# Reading a minibinder interface on a DUF86 domain-containing protein

The target was a DUF86 domain-containing protein, and the starting design was a 76-residue helical minibinder. All structures and outcomes here were computed rather than measured, so real binding may differ.

Target sequence: MLLSNIELLNHILDEVSFVLNAVKGKEKDFVINDPVLSRAIIRSLEIIGEASAKVDPDFKLEHPEVEWRKMSNTRNRLIHDYFGVDYDIVWDIIISKLPDLEQAVKSIVSEK

Starting binder: GLTEEQREDRYLIRYIVRYREDVVDNADDDDDDERFEAYYRDLEFFYNSEEIPVSPEDRRRIRRLMRRLRRRLARR

Backbone model:
Amino acid sequence: MLLSNIELLNHILDEVSFVLNAVKGKEKDFVINDPVLSRAIIRSLEIIGEASAKVDPDFKLEHPEVEWRKMSNTRNRLIHDYFGVDYDIVWDIIISKLPDLEQAVKSIVSEK
Amino acid sequence: GLTEEQREDRYLIRYIVRYREDVVDNADDDDDDERFEAYYRDLEFFYNSEEIPVSPEDRRRIRRLMRRLRRRLARR
């Protein structure tokens, strides 16, 4: 069964909101060293990337404010690390990319 | 009983395991083995850790999923 573009965006938003709330008020070292929280965040990033890849190409062209390729590539970057997950990359995504993604996706979903 | 932190961790662990199970359930033969190798290592960590509050149900689910991943990875 195929999800609609809006359903995919709602999944992205749910996961982005989870990650941003989960790290709020916490230091990098605490987050990346918590064995459960760090892995829950990885799961959320995988879901975000997977959902981004499934959004229709025409819809992506209509919304260039979203970095669709960068989000889809996040899964590959996380998995291809030779010794496991690179948590410096994970932290950079959380701090540098997710807030802008949240704002963009909220705007798109609210237009429907 | 479990502390509040342990209850939250138990919930998050279930969340992680169910997602990965769904990914493996829907995987094609062409899917990336590196992803599944990483899944196996994480699941093994959860399964073997004494500090992480994994429910008995989720421990069985983890063990079954690890067996499925091992079989898939051995096909290469």

The binder laid its first two helices against a mostly helical surface. Residues below belong to the binder unless marked as the target's. On helix 1, Leu12, Ile13 and Ile16 covered a hydrophobic patch around target Phe18, Val36 and Ala40, and Tyr19 hydrogen-bonded to target Glu50. Glu5 and Asp9 lay near target Asp34, which shares their charge. On helix 2, Asp42, Phe45 and Phe46 gathered around target Arg39, while Arg35 and Tyr39 engaged target Glu46.

Each trial mutated the template, meaning the best design so far, and was compared with it.

## 1. Tyr15Val + Glu34Thr + Phe46Trp

When Tyr15Val + Glu34Thr + Phe46Trp was introduced, predicted binding was essentially unchanged. The binder adopted a different pose, in which Val15 lacked the tyrosine's contact with target Arg43. Thr34 reached target Glu50 and Lys54, and position 46 traded target Arg39 for target Val36 and Ala40. Gains may have offset losses, and the starting design remained the template.

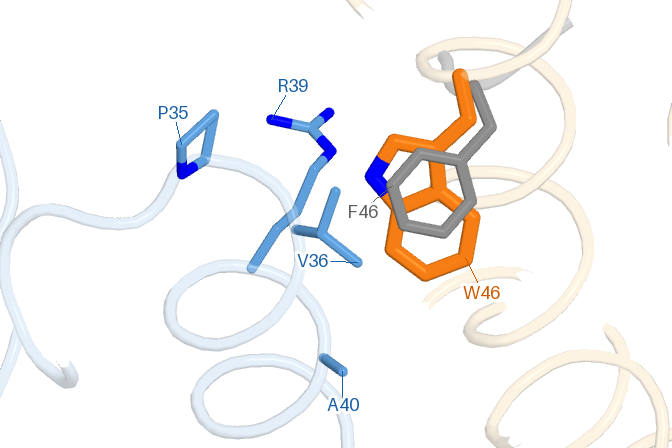
Phe46Trp near target Val36, Arg39 and Ala40, with the old binder laid onto the new pose, the old side chain gray, the new one orange and target residues blue. Here and below, any dashes link polar atoms that lie close in one sampled model; the text counts only contacts that most of the models share.

## 2. Glu5Arg + Tyr15Arg

Glu5Arg + Tyr15Arg was likely an improvement. Arg5 turned a like-charge encounter with target Asp34 into a salt bridge. Arg15 added a bridge to target Glu15 and kept the packing and backbone hydrogen bond with target Arg43, despite their shared positive charge. Better charge matching plausibly explained the gain, though neither mutation was tested alone. This design became the template.

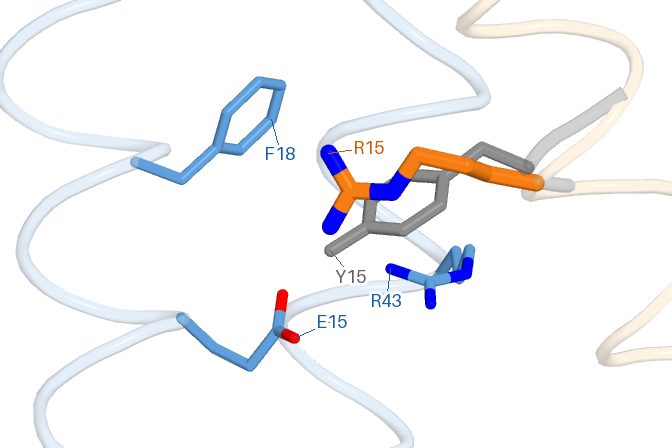
Tyr15Arg beside target Glu15, Phe18 and Arg43.

## 3. Leu12Glu + Arg15Trp + Phe46Leu

For Leu12Glu + Arg15Trp + Phe46Leu, predicted affinity fell sharply. The binder could not be placed reliably, so only the old contacts offered clues. Leu12 had rested against target Phe18, Val36 and Ala40, where burying a carboxylate should be costly. Tryptophan also could not replace Arg15's salt bridge to target Glu15.

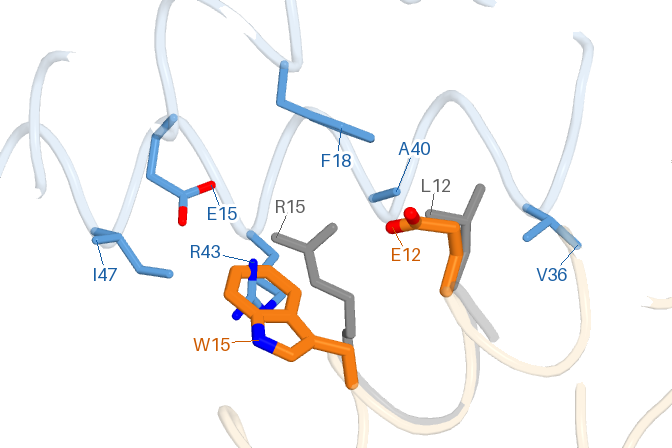
Leu12Glu and Arg15Trp laid onto the earlier pose, near target Glu15, Phe18, Val36 and Ala40.

## 4. Ile13Val + Tyr19Phe + Phe46Tyr

With Ile13Val + Tyr19Phe + Phe46Tyr, the binder was expected to hold the target more loosely. Its pose changed, putting Phe19 against target Asp14, Glu15 and Phe18, while Val13 and Tyr46 contacted target Val36. Phenylalanine lacks the hydroxyl that had bonded to target Glu50, so an orienting contact may have been lost.

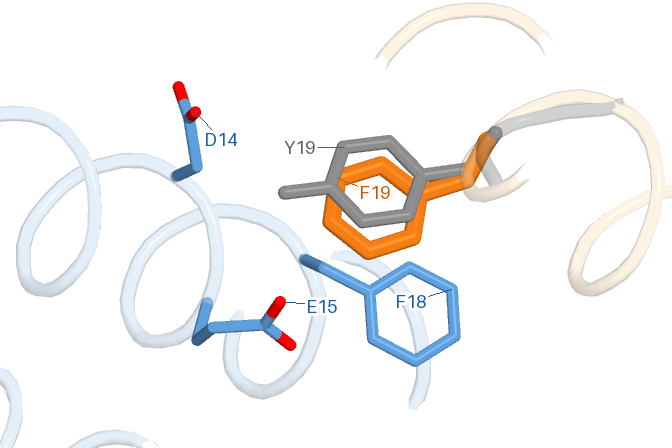
Tyr19Phe near target Asp14, Glu15 and Phe18, with the old binder laid onto the new pose.

## 5. Ile16Phe + Phe46Tyr

When Ile16Phe + Phe46Tyr was introduced, modelled binding was greatly weakened. Ile16 had nestled among target Arg39, Ala40 and Arg43, but Phe16 kept only the first, suggesting that the ring fitted poorly. Tyr46 still lay against target Arg39, and a new salt bridge from Arg20 to target Glu46 did not compensate.

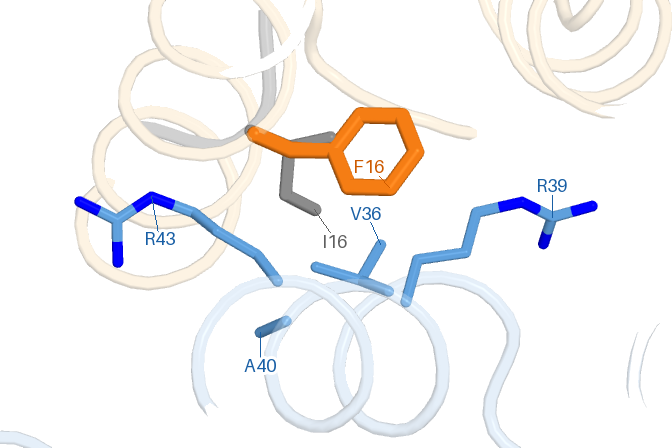
Ile16Phe among target Val36, Arg39, Ala40 and Arg43.

## 6. Asp32Glu + Asp42Ser + Phe45Trp

Asp32Glu + Asp42Ser + Phe45Trp was likely a major setback. No trustworthy arrangement emerged. Serine removed the charge with which Asp42 had paired with target Arg39, and tryptophan may have crowded Phe45's place beside target Pro35 and Arg39. Asp32 had only grazed target Ile79.

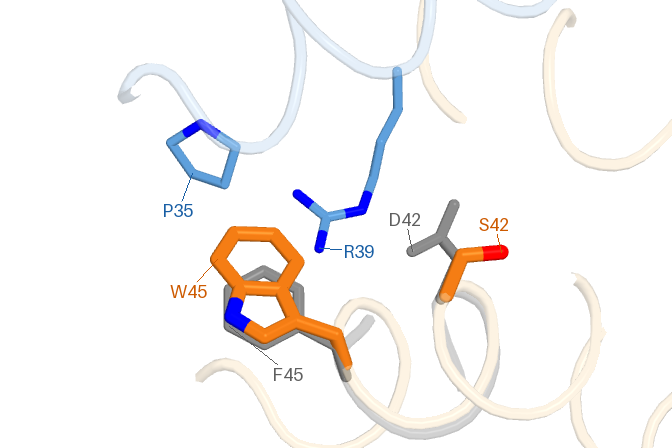
Phe45Trp and Asp42Ser laid onto the earlier pose, beside target Pro35 and Arg39.

## 7. Asp9Pro + Arg20Ser + Glu34Arg

For Asp9Pro + Arg20Ser + Glu34Arg, computed affinity went down. Positions 20 and 34 stayed peripheral, but Pro9 kept little of the aspartate's contact with target Val36, and Arg5 lost its bridge to target Asp34. Proline lacks a backbone amide hydrogen and may have disturbed helix 1, outweighing gains such as Asp42's new bridge to target Arg43.

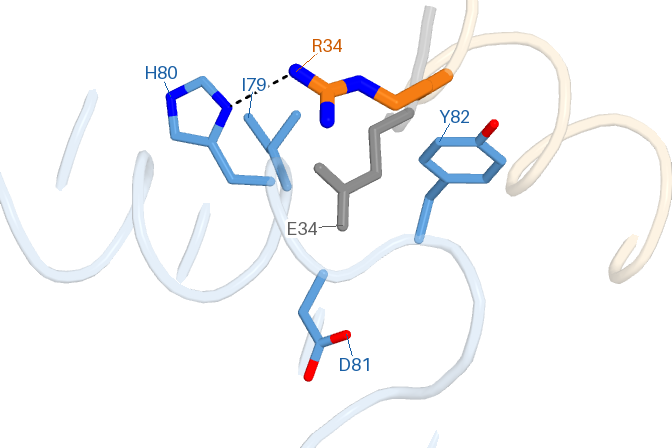
Glu34Arg near target Ile79, His80, Asp81 and Tyr82.

## 8. Tyr19Arg + Tyr39Lys

With Tyr19Arg + Tyr39Lys, the binder was predicted to bind far more loosely. Both tyrosines had lain against target Glu46, with Tyr39 hydrogen-bonding to it and Tyr19 to target Glu50. In a shifted pose, Arg19 found no lasting partner and Lys39 leaned on target Arg43. Even near acidic residues, positive charges apparently could not replace these rings and hydroxyls.

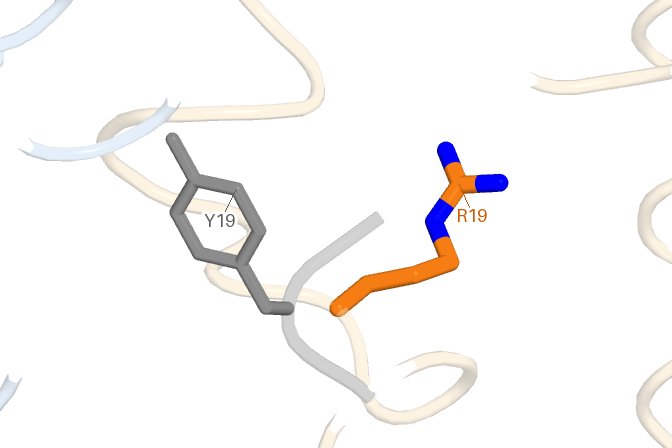
Tyr19Arg, with the old binder laid onto the new pose and no target residue close enough to draw.

## 9. Arg35Glu + Phe45Tyr + Phe46Asp

When Arg35Glu + Phe45Tyr + Phe46Asp was introduced, predicted binding was severely weakened. The binder's placement became uncertain. Arg35 had bridged to target Glu46 and Glu50, which would probably repel a glutamate. Asp46 also removed a ring from beside target Arg39, while Tyr45 added a hydroxyl to the neighbouring ring.

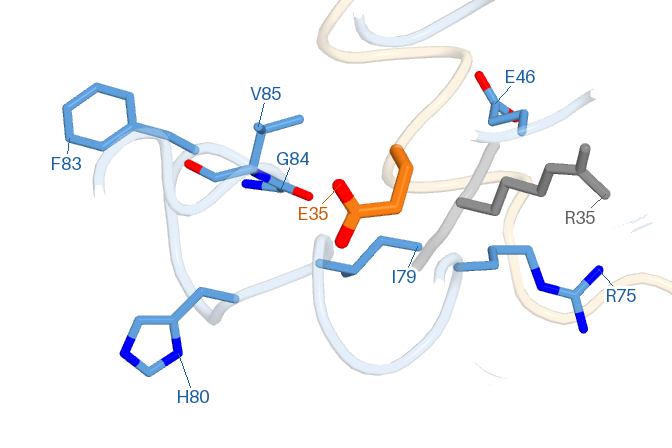
Arg35Glu laid onto the earlier pose, near target Glu46, Arg75 and Ile79.

## 10. Ile13Ala + Ala38Ser

Ile13Ala + Ala38Ser was likely a setback. Alanine hardly reached target Val36, which Ile13 had covered, and Arg35 lost contact with target Ile79. Ser38 gained a hydrogen bond to target Arg43, but that seemed too little to repay the lost hydrophobic packing.

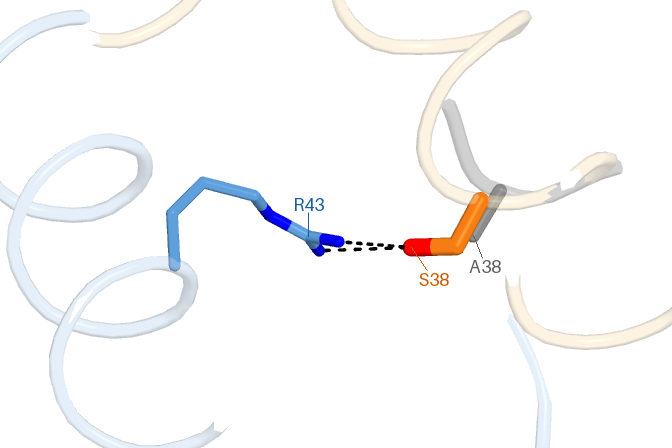
Ala38Ser beside target Arg43, with the old binder laid onto the new pose.

## 11. Ile16Tyr + Asp42Thr + Phe45Tyr

For Ile16Tyr + Asp42Thr + Phe45Tyr, expected affinity dropped steeply. The complex could not be modelled with confidence. All the replaced residues had touched target Arg39. A ring at position 16 echoed trial 5, and an uncharged position 42 echoed trial 6, so either or both may have contributed.

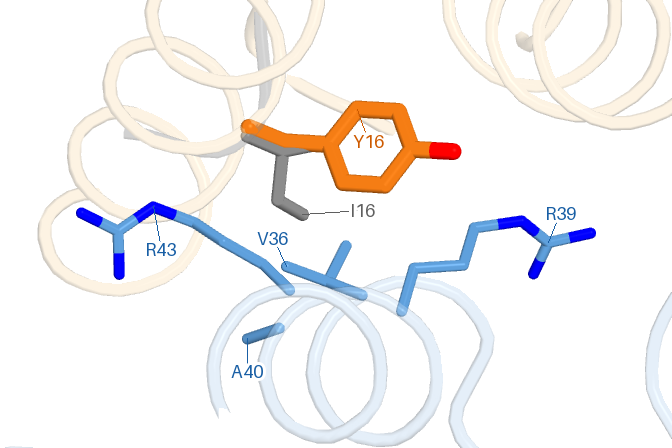
Ile16Tyr laid onto the earlier pose, among target Val36, Arg39, Ala40 and Arg43.

## 12. Leu12Ile + Arg35His

With Leu12Ile + Arg35His, the modelled hold on the target was much looser. No dependable pose was found. Isoleucine branches closer to the backbone than leucine and may have fitted target Phe18, Val36 and Ala40 less well. Histidine, shorter and mostly neutral, was unlikely to preserve Arg35's salt bridges.

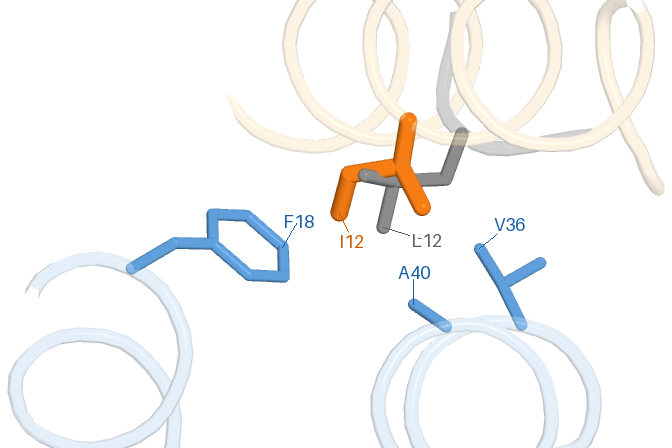
Leu12Ile beside target Phe18, Val36 and Ala40.

## 13. Arg20Ile + Glu37Arg

When Arg20Ile + Glu37Arg was introduced, predicted binding improved. Arg20 had only brushed target Arg39 and Glu46, and neither new side chain touched the target consistently, so their own contacts did not explain the gain. Elsewhere, Arg15 left target Arg43 for target Phe18 and Ser44, and Tyr19 gained a hydrogen bond to target Glu46. The benefit may have been indirect. Both mutations joined the template.

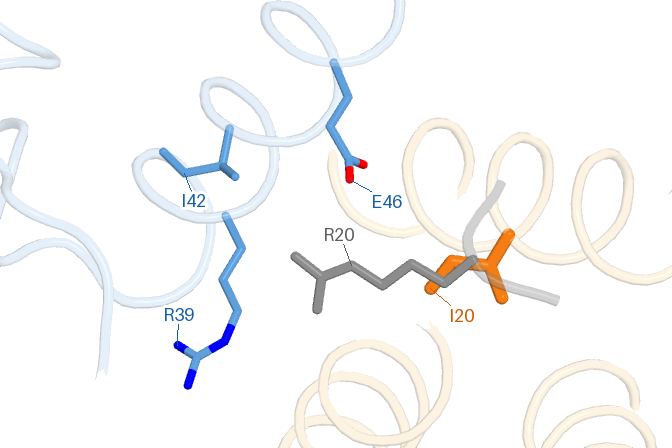
Arg20Ile near target Arg39, Ile42 and Glu46.

## 14. Ile13Leu + Ile16Leu + Arg35Phe

Ile13Leu + Ile16Leu + Arg35Phe was likely a large step backward. Leu13 nearly lost target Val36, and Leu16 no longer reached target Ala40, suggesting that shape mattered as well as hydrophobicity. Phe35 lay against target Arg75 and Ile79 but gave up the salt bridge to target Glu50.

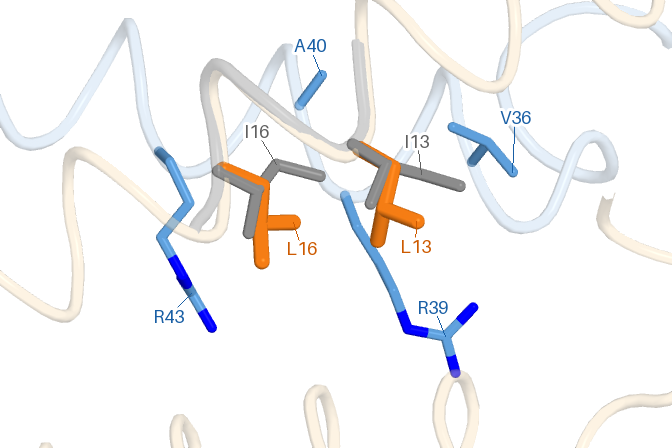
Ile16Leu and Ile13Leu beside target Val36, Arg39, Ala40 and Arg43.

## 15. Arg5Gln + Asp9Glu + Phe46Arg

For Arg5Gln + Asp9Glu + Phe46Arg, predicted affinity was far lower. The binder had no convincing placement. Gln5 could not keep the salt bridge to target Asp34, and Glu9 retained a negative charge near it. Arg46 would have brought positive charge to where phenylalanine had met target Val36 and Arg39, a plausible source of repulsion.

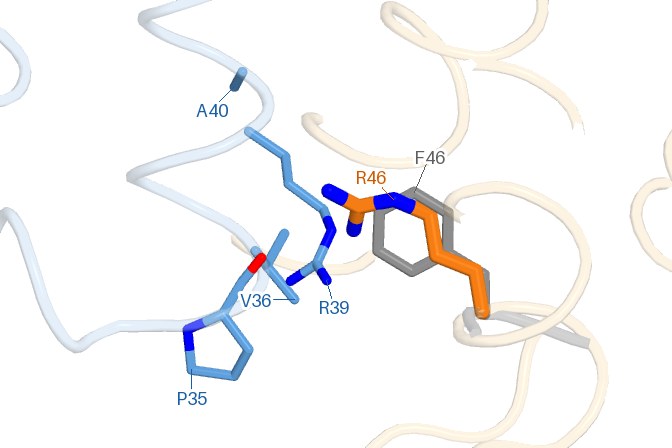
Phe46Arg laid onto the earlier pose, near target Pro35, Val36, Arg39 and Ala40.

## 16. Tyr11Asp + Ile13Leu + Arg15Asn

With Tyr11Asp + Ile13Leu + Arg15Asn, the binder was expected to bind much more weakly. Positions 11 and 15 both let go of target Phe18, and the short Asn15 lacked arginine's links to target Glu15 and Ser44. Leu13 again only skimmed target Val36. These losses along helix 1 probably added up.

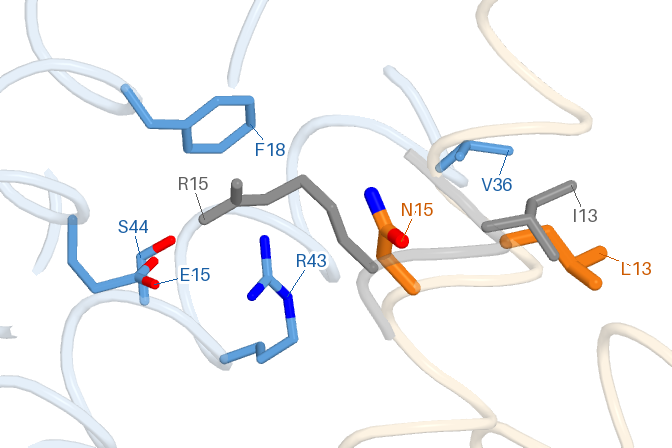
Arg15Asn and Ile13Leu near target Glu15, Phe18, Val36 and Ser44.

## 17. Asn26Arg + Arg35Pro

When Asn26Arg + Arg35Pro was introduced, computed binding was weakened. Pro35 lost arginine's contacts with target Glu50 and Ile79 and may have strained helix 2. Position 26, previously unengaged, took over the salt bridge to target Glu50, but also brought its positive charge near target Lys54.

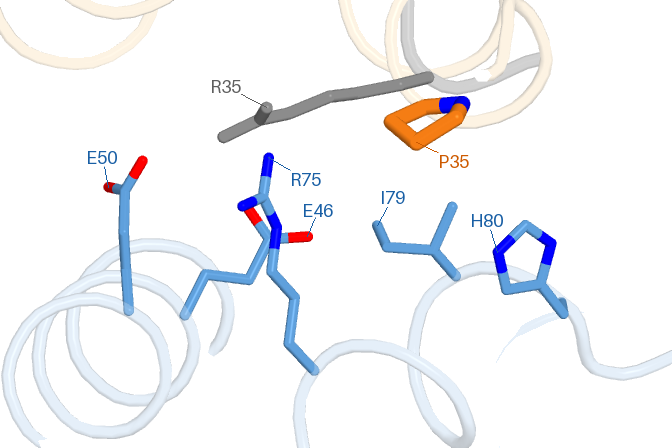
Arg35Pro near target Glu46, Glu50, Arg75 and Ile79.

## 18. Arg5Tyr + Arg35Trp

Arg5Tyr + Arg35Trp was likely a wash. The arginines' bridges to target Asp34 and Glu50 disappeared, and Tyr5 found no stable partner. Trp35, however, spread across target Ile42, Glu46, Arg75, Leu78, Ile79 and Val85 and hydrogen-bonded to the backbone of target Arg75. This packing may have balanced the lost bridges. The template was kept.

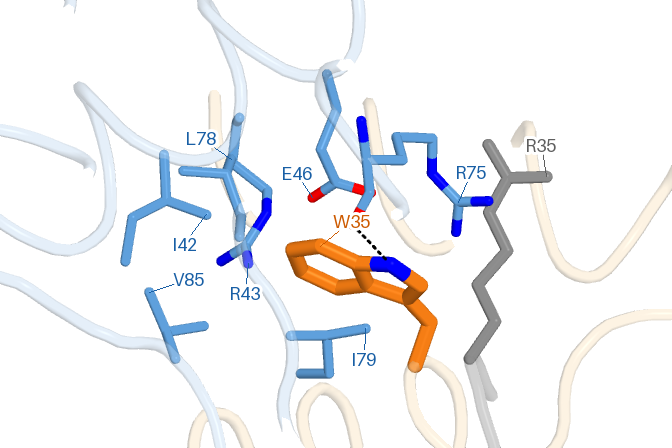
Arg35Trp among target Ile42, Arg75, Leu78, Ile79 and Val85.

## 19. Asp9Gln + Phe45Glu + Pro53Ala

For Asp9Gln + Phe45Glu + Pro53Ala, predicted affinity rose. Gln9 removed a negative charge beside target Asp34, and Glu45 exchanged the ring's packing against target Pro35 and Arg39 for a salt bridge to the latter. Ala53 stayed off the interface, while Glu8 gained a bridge to target Lys26. Better charge matching was again a plausible cause, and all three mutations were kept.

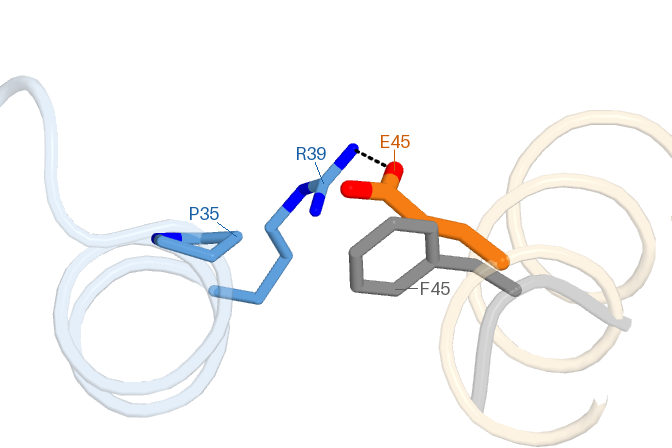
Phe45Glu beside target Pro35 and Arg39.

## The final design

The best design came from trial 19 and carried Glu5Arg + Asp9Gln + Tyr15Arg + Arg20Ile + Glu37Arg + Phe45Glu + Pro53Ala. It was predicted to bind far better than the start, with a confidently modelled interface.

Final binder: GLTERQREQRYLIRRIVRYIEDVVDNADDDDDDERFRAYYRDLEEFYNSEEIAVSPEDRRRIRRLMRRLRRRLARR

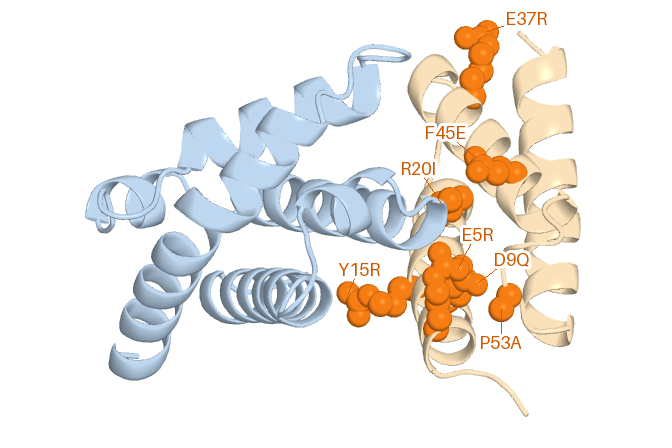
The whole final complex, with the target pale blue, the binder pale orange and side chains that differ from the start as orange spheres.

## What this target wanted from a binder

The predictions favored a closely fitted hydrophobic centre, with Tyr11, Leu12, Ile13 and Ile16 covering target Phe18, Val36 and Ala40. Phe46 supported it against target Val36 and Arg39, and Tyr19 and Tyr39 supplied both packing and hydrogen bonds around target Arg43, Glu46 and Glu50.

Around that centre, they favored complementary charges: arginines at 5 and 15 for target Asp34 and Glu15, a neutral glutamine at 9, and acids at 8, 42 and 45 for target Lys26, Arg39 and Arg43. Position 35 suited an arginine reaching target Glu50, with broadly packing tryptophan a possible alternative.

The predictions argued against acids on the hydrophobic patch, smaller or differently branched residues at 12, 13 and 16, rings at 16, an uncharged 42, a charged 46, replacement of the tyrosines at 19 and 39, and prolines in the contacting helices. Because every trial combined mutations, each of these preferences remained an inference.